Mutational study of a minibinder against an LprI-like domain

The surface covered by the binder lay across the helices of the target, a lysozyme inhibitor LprI-like N-terminal domain-containing protein. It was rich in arginines, interspersed with tyrosines and nonpolar side chains. Every effect reported here rests on a computed assessment of a predicted interface, so neither structures nor outcomes were measured.

Target sequence: MKTMITLSIALGLAAAAASSATAQSQATMNANAAQELQRADRGLNSQYTTTMGRLSPASRTLLRTAQRTWISFRDQQCRFEASGVQGGSAYPMVHSTCLARLTTERTRQLRTLSQCQEGDLSCPR

Starting binder, 72 residues: MKEKLSESEKIEKLKEIEEEAEELAEDIEEFYAKYEEFINNGMTDDDMQQIKSLYDLFMLDAQLIYEQLAAL

A model of the two together, with the target as the first chain:
């Protein structure tokens, strides 16, 4: 029983090594996309905090609601954009890259609104 | 007043903080209803990503409200 288990483990490791070599290439790209998303999320959270700090209580309520709605939009949009690779090994990379892109765009939108010039009627208060 | 708030100013700020906390509580209740829907219908990895993102935002909003309170 121990000898049979040892032989099975050795054969399993060889098969896993071959699979790992192929999966490492896509796994690396998936991990890189996840890191990109983490960086984009941190940037958005920092900008959201800055923008919220400039707003009146009533406007903070409006942005809080808009931000939750935007998270739902981001989720649905990126499921749509990644649908062509659904169920494939590249799906995490394509999906996370889409999330990061939309998150970076949202950060720019919030930054612009936190830096609008006096007299701009479209500047939230 | 830039160094310290009067008693009436502190009370006014506390009321504003309480109103924001009440609004956040309503948002959390709405999120909980959506969370039950995910549990009842099954969750994908994408559903979990959305839930984590919404939860992270609730935690950030709560922290921002706490910071306002702590500054009094």
């Amino acid at each position: 029983m121990k000898t049979m288990i040892t032989l099975s483990i050795a054969l399993g490791l060889a098969a896993a090594a071959a699979s790992s070599a192929t999966a490492q290439s896509q796994a690396t790209m998936n991990a890189n996309a996840a890191q990109e998303l983490q960086r984009a999320d941190r940037g958005l959270n920092s900008q959201y905090t800055t923008t919220m700090g400039r707003l009146s209580p009533a406007s903070r309520t409006l942005l809080r609601t808009a931000q939750r709605t935007w998270i739902s939009f981001r989720d649905q949009q990126c499921r749509f954009e990644a649908s062509g690779v659904q169920g494939g090994s590249a799906y995490p990379m394509v999906h996370s890259t889409c999330l990061a892109r939309l998150t970076t765009e949202r950060t720019r939108q919030l930054r612009t609104l936190s830096q609008c010039q006096e007299g701009d009627l479209s500047c939230p208060r | 007043m830039k160094e310290k708030l009067s008693e009436s100013e502190k009370i006014e700020k506390l009321k504003e903080i309480e109103e924001e906390a009440e609004e956040l509580a309503e948002d959390i209740e709405e999120f909980y209803a959506k969370y039950e829907e995910f549990i009842n219908n099954g969750m994908t990895d994408d559903d979990m990503q959305q839930i984590k993102s919404l939860y992270d935002l609730f935690m950030l909003d709560a922290q921002l409200i706490y910071e306002q309170l702590a500054a009094l």

The binder's first helix faced target P57, R60, T61, R64 and R68, while its second ran from target R79 and Y91 past I71 to Y48 and M52. All mutations were in the binder. Each variant was built on and compared with the baseline, the best design up to that point.

The first variant combined D27W, D46T, D61W and L64M. Binder D27 and D61 had formed salt bridges with target R68, D61 also hydrogen-bonding to Y48; D46 had bonded to target R79 and Y91, and L64 had rested on target T49 and M52. It came out behind in the prediction. The new side chains all made contact, but packing probably compensated poorly for the lost polar bonds.

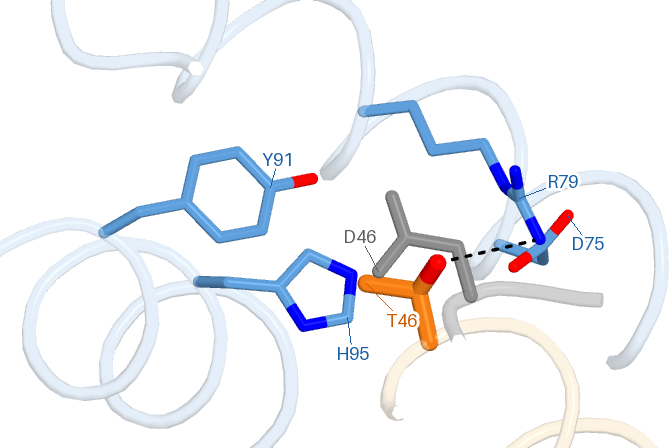
D46T with target R79, Y91 and H95; close-ups show the old side chain in gray, the new in orange and target residues in blue. Dashes in these pictures mark polar contacts in a single prediction; only those that persist from model to model count as bonds in the text.

L24E and L54M changed a leucine that grazed target R64 and R68 and another lying against R68 and I71. The prediction was essentially level, and neither was kept. Binder E24 paired with target R68, and M54 retained the leucine's partners, suggesting some latitude among nonpolar side chains there.

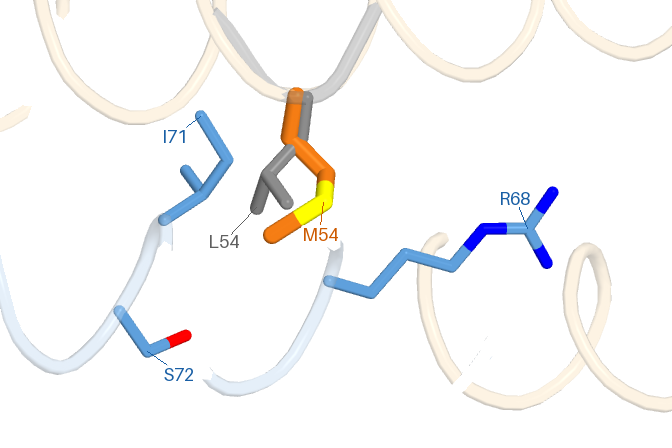
L54M with target R68, I71 and S72.

D46Y and D61N replaced the aspartates bonded to target R79 and Y91 and to target Y48 and R68, respectively. This pair came out far behind. Binder Y46 lost target Y91, while N61 kept the bond to target Y48 but not the salt bridge. Removing two negative charges from an arginine-rich interface was a plausible cause.

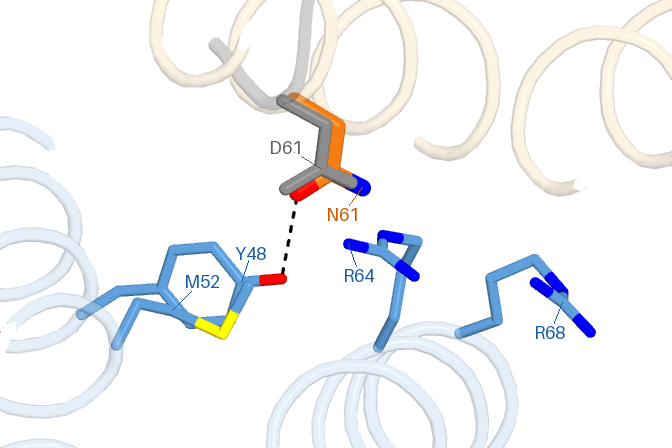
D61N with target Y48, R64 and R68.

D46E lengthened the acid at target R79 and Y91, and L64E replaced the leucine on target T49 and M52. The variant roughly tied with the baseline, which stayed. Binder E46 still bonded to target Y91, and E64 paired with target R60, perhaps offsetting salt bridges lost by binder E23 and D61.

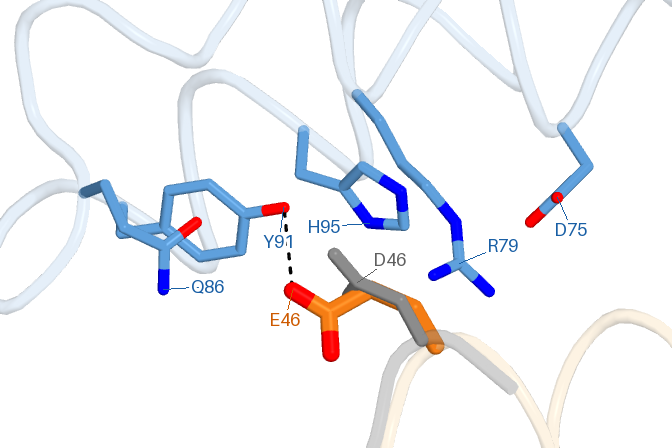
D46E with target R79, Y91 and H95.

E20Y removed an acid paired with target R60 and R64, and L57K a leucine nestled among target Y48, Q67, R68 and I71. The prediction put this variant far behind. It could not be placed reliably on the target; lost charge pairing and a lysine in a partly nonpolar site beside arginine were both possible causes.

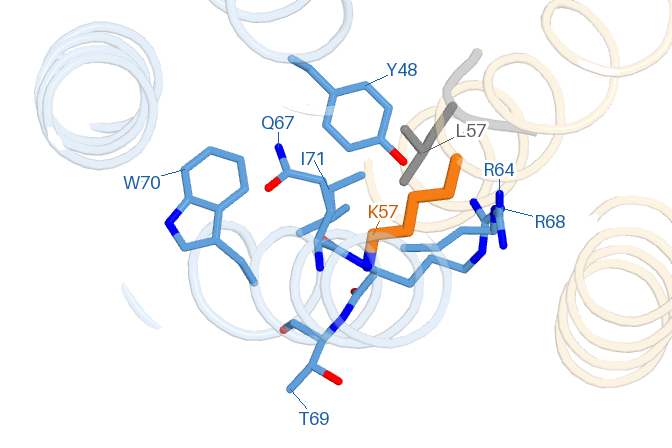
L57K, laid onto the earlier design's pose, with target Y48, Q67, R68 and I71.

Y35K, at a position without stable target contact, accompanied another test of L64E, where leucine had touched target T49 and M52. Little changed in the prediction, and the baseline stood. Binder K35 remained unengaged, while E64 paired with target R60 and R64, apparently an even exchange for the leucine's packing.

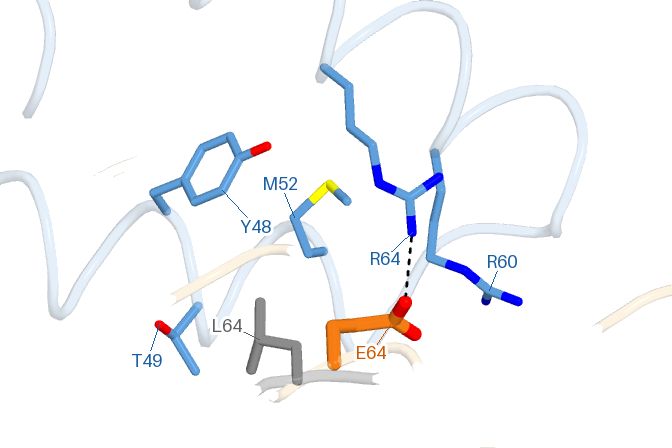
L64E with target T49, M52, R60 and R64.

E23V, Q49R, S53K and D61L came next. The old residues had, in order, engaged target T61 and R64, brushed L37 and L99, contacted I71 and R74, and met Y48, R64 and R68. The variant fell far behind. No dependable binding mode emerged, possibly because removing two acids and adding two bases disfavored approach to the arginines.

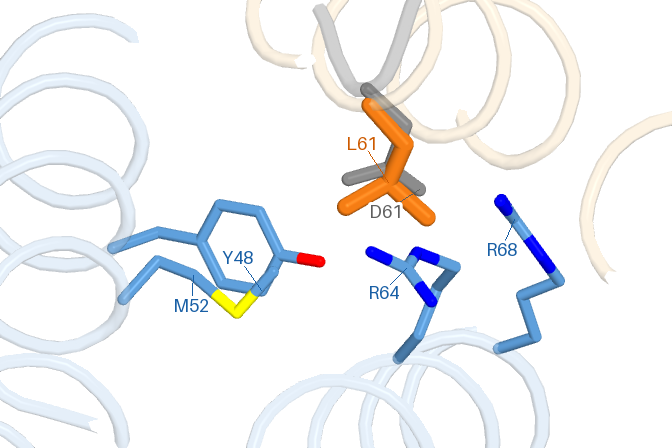
D61L, laid onto the earlier design's pose, with target Y48, R64 and R68.

E20Q, D47E, L54I and L60Q altered residues that had respectively paired with target R60 and R64, paired with R79, covered R68 and I71, and touched N45 and Y48. Together they came out far behind. The modelled placement was uncertain, so contacts offered no explanation, although binder position 20 had again lost its charge.

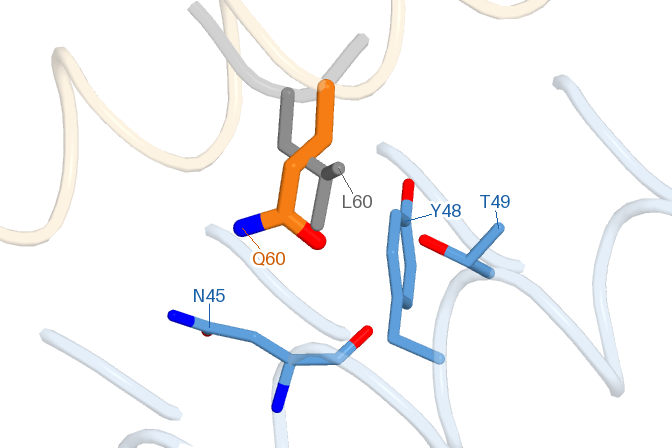
L60Q with target N45, Y48 and T49.

Another variant carried D27F, I39E, L54F and L64F. Binder D27 had paired with target R68, binder I39 had lacked a regular partner, and the leucines had covered target R68 and I71, and T49 and M52. It came out ahead in the prediction and became the baseline. F27 lay against target R68, F54 against target R68 and I71, and F64 against target M52, G53 and R60. Aromatic rings can stack on arginine, which may explain the gain, though no mutation was isolated.

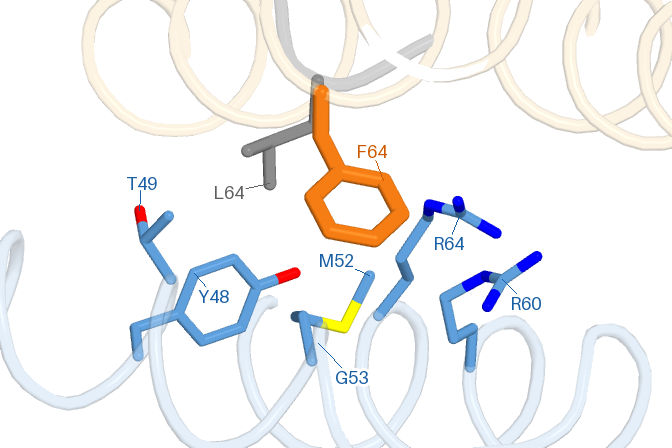
L64F with target M52, G53 and R60.

E16D shortened an acid touching target P57, and E29K reversed a charge with no lasting target contact. The pair moved ahead in the prediction, and both joined the baseline. Binder D16 still touched target P57, and binder K29 found no partner, leaving the gain unexplained by contacts.

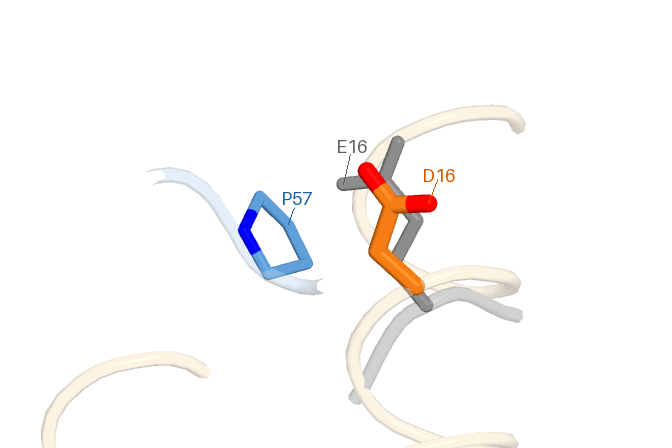
E16D with target P57.

E20Y, D61N, F64L and Q68H replaced, in order, the partners of target P57, R60 and R64; of Y48, R64 and R68; of M52, G53 and R60; and, marginally, of R60. The variant finished far behind. Binder positions 20 and 61 lost their salt bridges, and L64 returned to target T49 and M52. Weaker charge complementarity and loss of the ring may both have contributed.

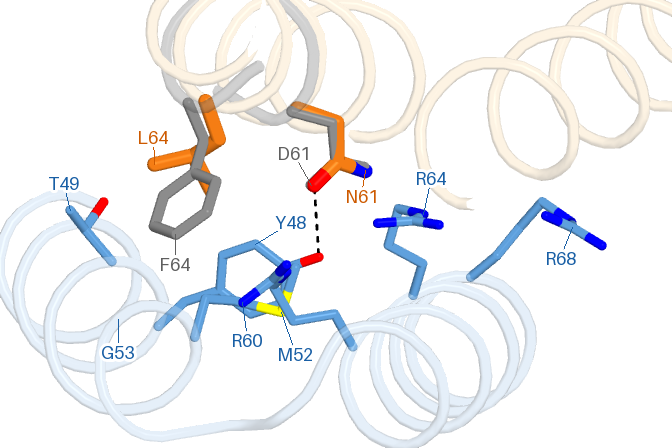
D61N and F64L with target Y48, M52, R60, R64 and R68.

E20D, Q50H, F54M and Q68M changed residues that had respectively contacted target P57, R60 and R64, touched D75, covered R68 and I71, and grazed R60. This set came out behind. Binder D20 kept both salt bridges but lost target P57, H50 hydrogen-bonded to target D75, and the methionines packed against their predecessors' partners. The shorter acid or the missing ring may have outweighed the added contacts.

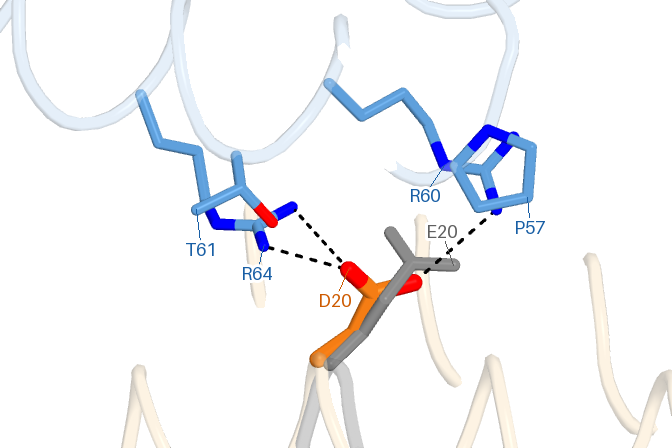
E20D with target P57, R60 and R64.

I11E and D56M affected two residues without persistent target contacts. The prediction placed the variant behind. Binder M56 reached target D41 and N45, but binder D46 lost its backbone hydrogen bond with target R79 and its packing on Y91, hinting that the new contact disturbed the fit elsewhere.

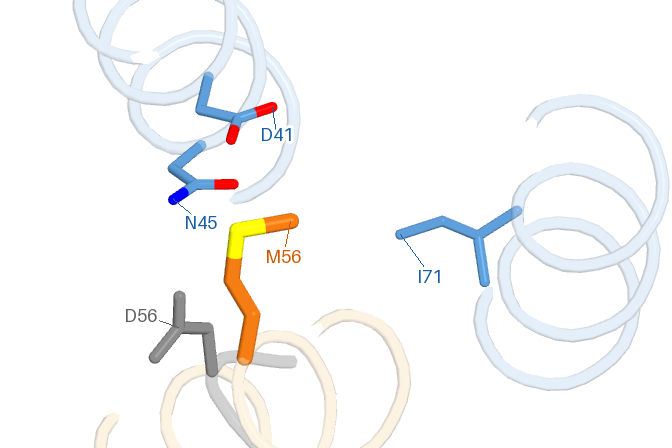
D56M with target D41, N45 and I71.

E23D and Q68N shortened a glutamate that touched target T61 and paired with R64 and R68, and a glutamine that skimmed target R60. The variant trailed the baseline in the prediction. Binder N68 remained marginal, whereas D23 lost both salt bridges, suggesting that reach mattered as well as charge.

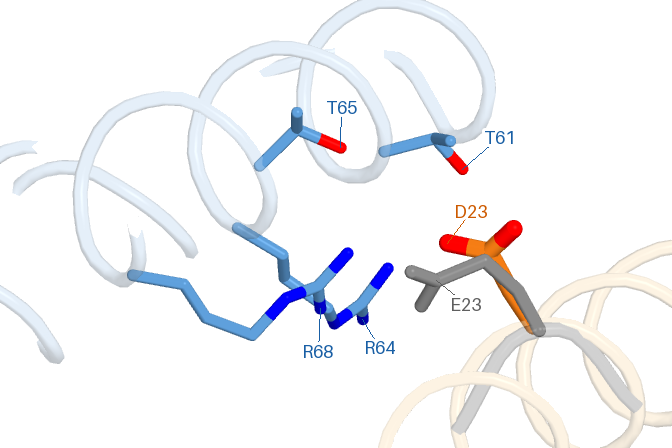
E23D with target T61, R64 and R68.

E23T, D46N, S53T and D61E altered the respective partners of target T61, R64 and R68; R79 and Y91; I71 and R74; and Y48, R64 and R68. They came out far behind. With no trustworthy arrangement of the complex, the loss of two acids was only a candidate explanation.

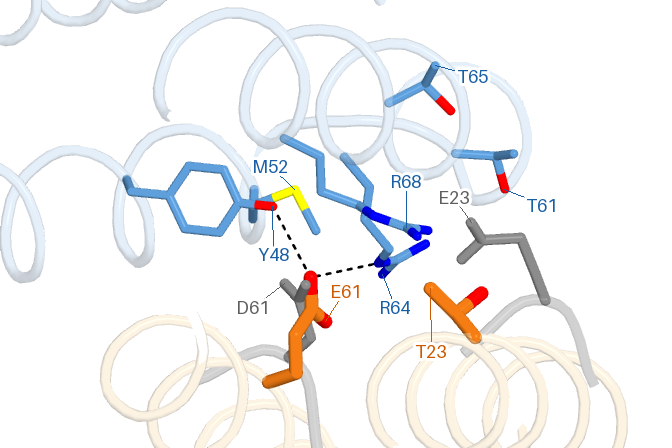
D61E and E23T with target Y48, T61, R64 and R68.

I11E was tested again, with E26K; neither old residue had consistently touched the target. The prediction was about even, and the baseline was retained. Neither replacement engaged the target, which pointed tentatively to D56M as the cause of the earlier setback involving I11E.

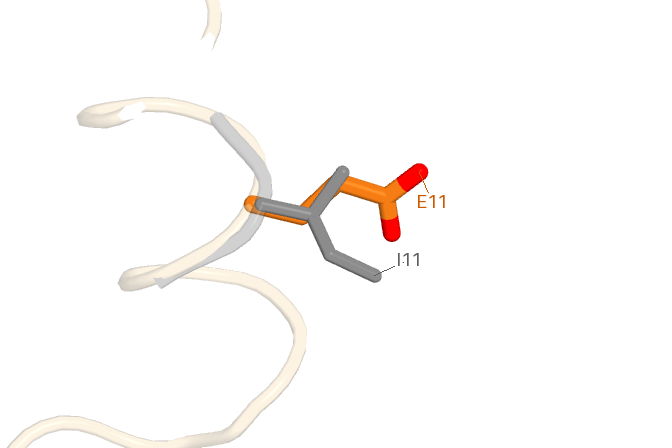
I11E, with no target residue near enough to be drawn.

E23Y and F64M replaced the acid bridging target R64 and R68 and the ring on target M52, G53 and R60. In the prediction, this variant landed far behind. Binder Y23 hydrogen-bonded to target R68 and the R64 backbone, while M64 settled on target Y48, T49 and M52. These contacts seemingly could not replace the salt bridges and aromatic packing together.

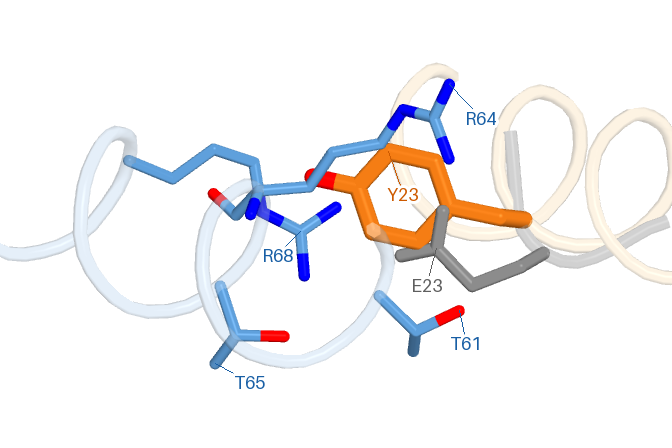
E23Y with target T61, R64 and R68.

The best design carried E16D, D27F, E29K, I39E, L54F and L64F. It came out far ahead of the start in the prediction, with a confidently modelled interface.

Final binder: MKEKLSESEKIEKLKDIEEEAEELAEFIKEFYAKYEEFENNGMTDDDMQQIKSFYDLFMLDAQFIYEQLAAL

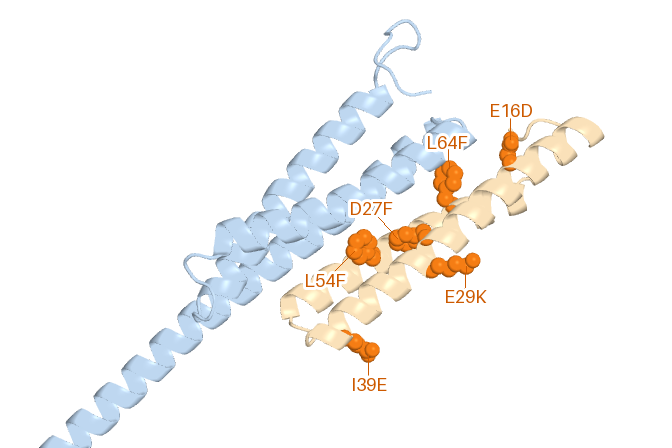
The whole final complex, with the target pale blue, the binder pale orange and side chains differing from the start as orange spheres.

Overall, the predictions favored meeting the target's arginines with both acids and aromatic rings. Binder E20, E23 and D61 supplied the charge for target R60, R64 and R68, with glutamate's length apparently preferred at 20 and 23. Binder D46 and D47 engaged target R79, and glutamate was tolerated at 46. Phenylalanines at binder positions 27, 54 and 64 were favored as a group. Between the charged regions, binder L57 and L60 provided nonpolar packing, and the small, polar S53 bonded to target R74.

Because mutations always came in groups, these preferences remain inferences. The predictions disfavored variants that removed the acid at binder position 20, 23, 46 or 61, even when the replacement made new contacts, and those that put positive charge at 49, 53 or 57, facing an already basic surface.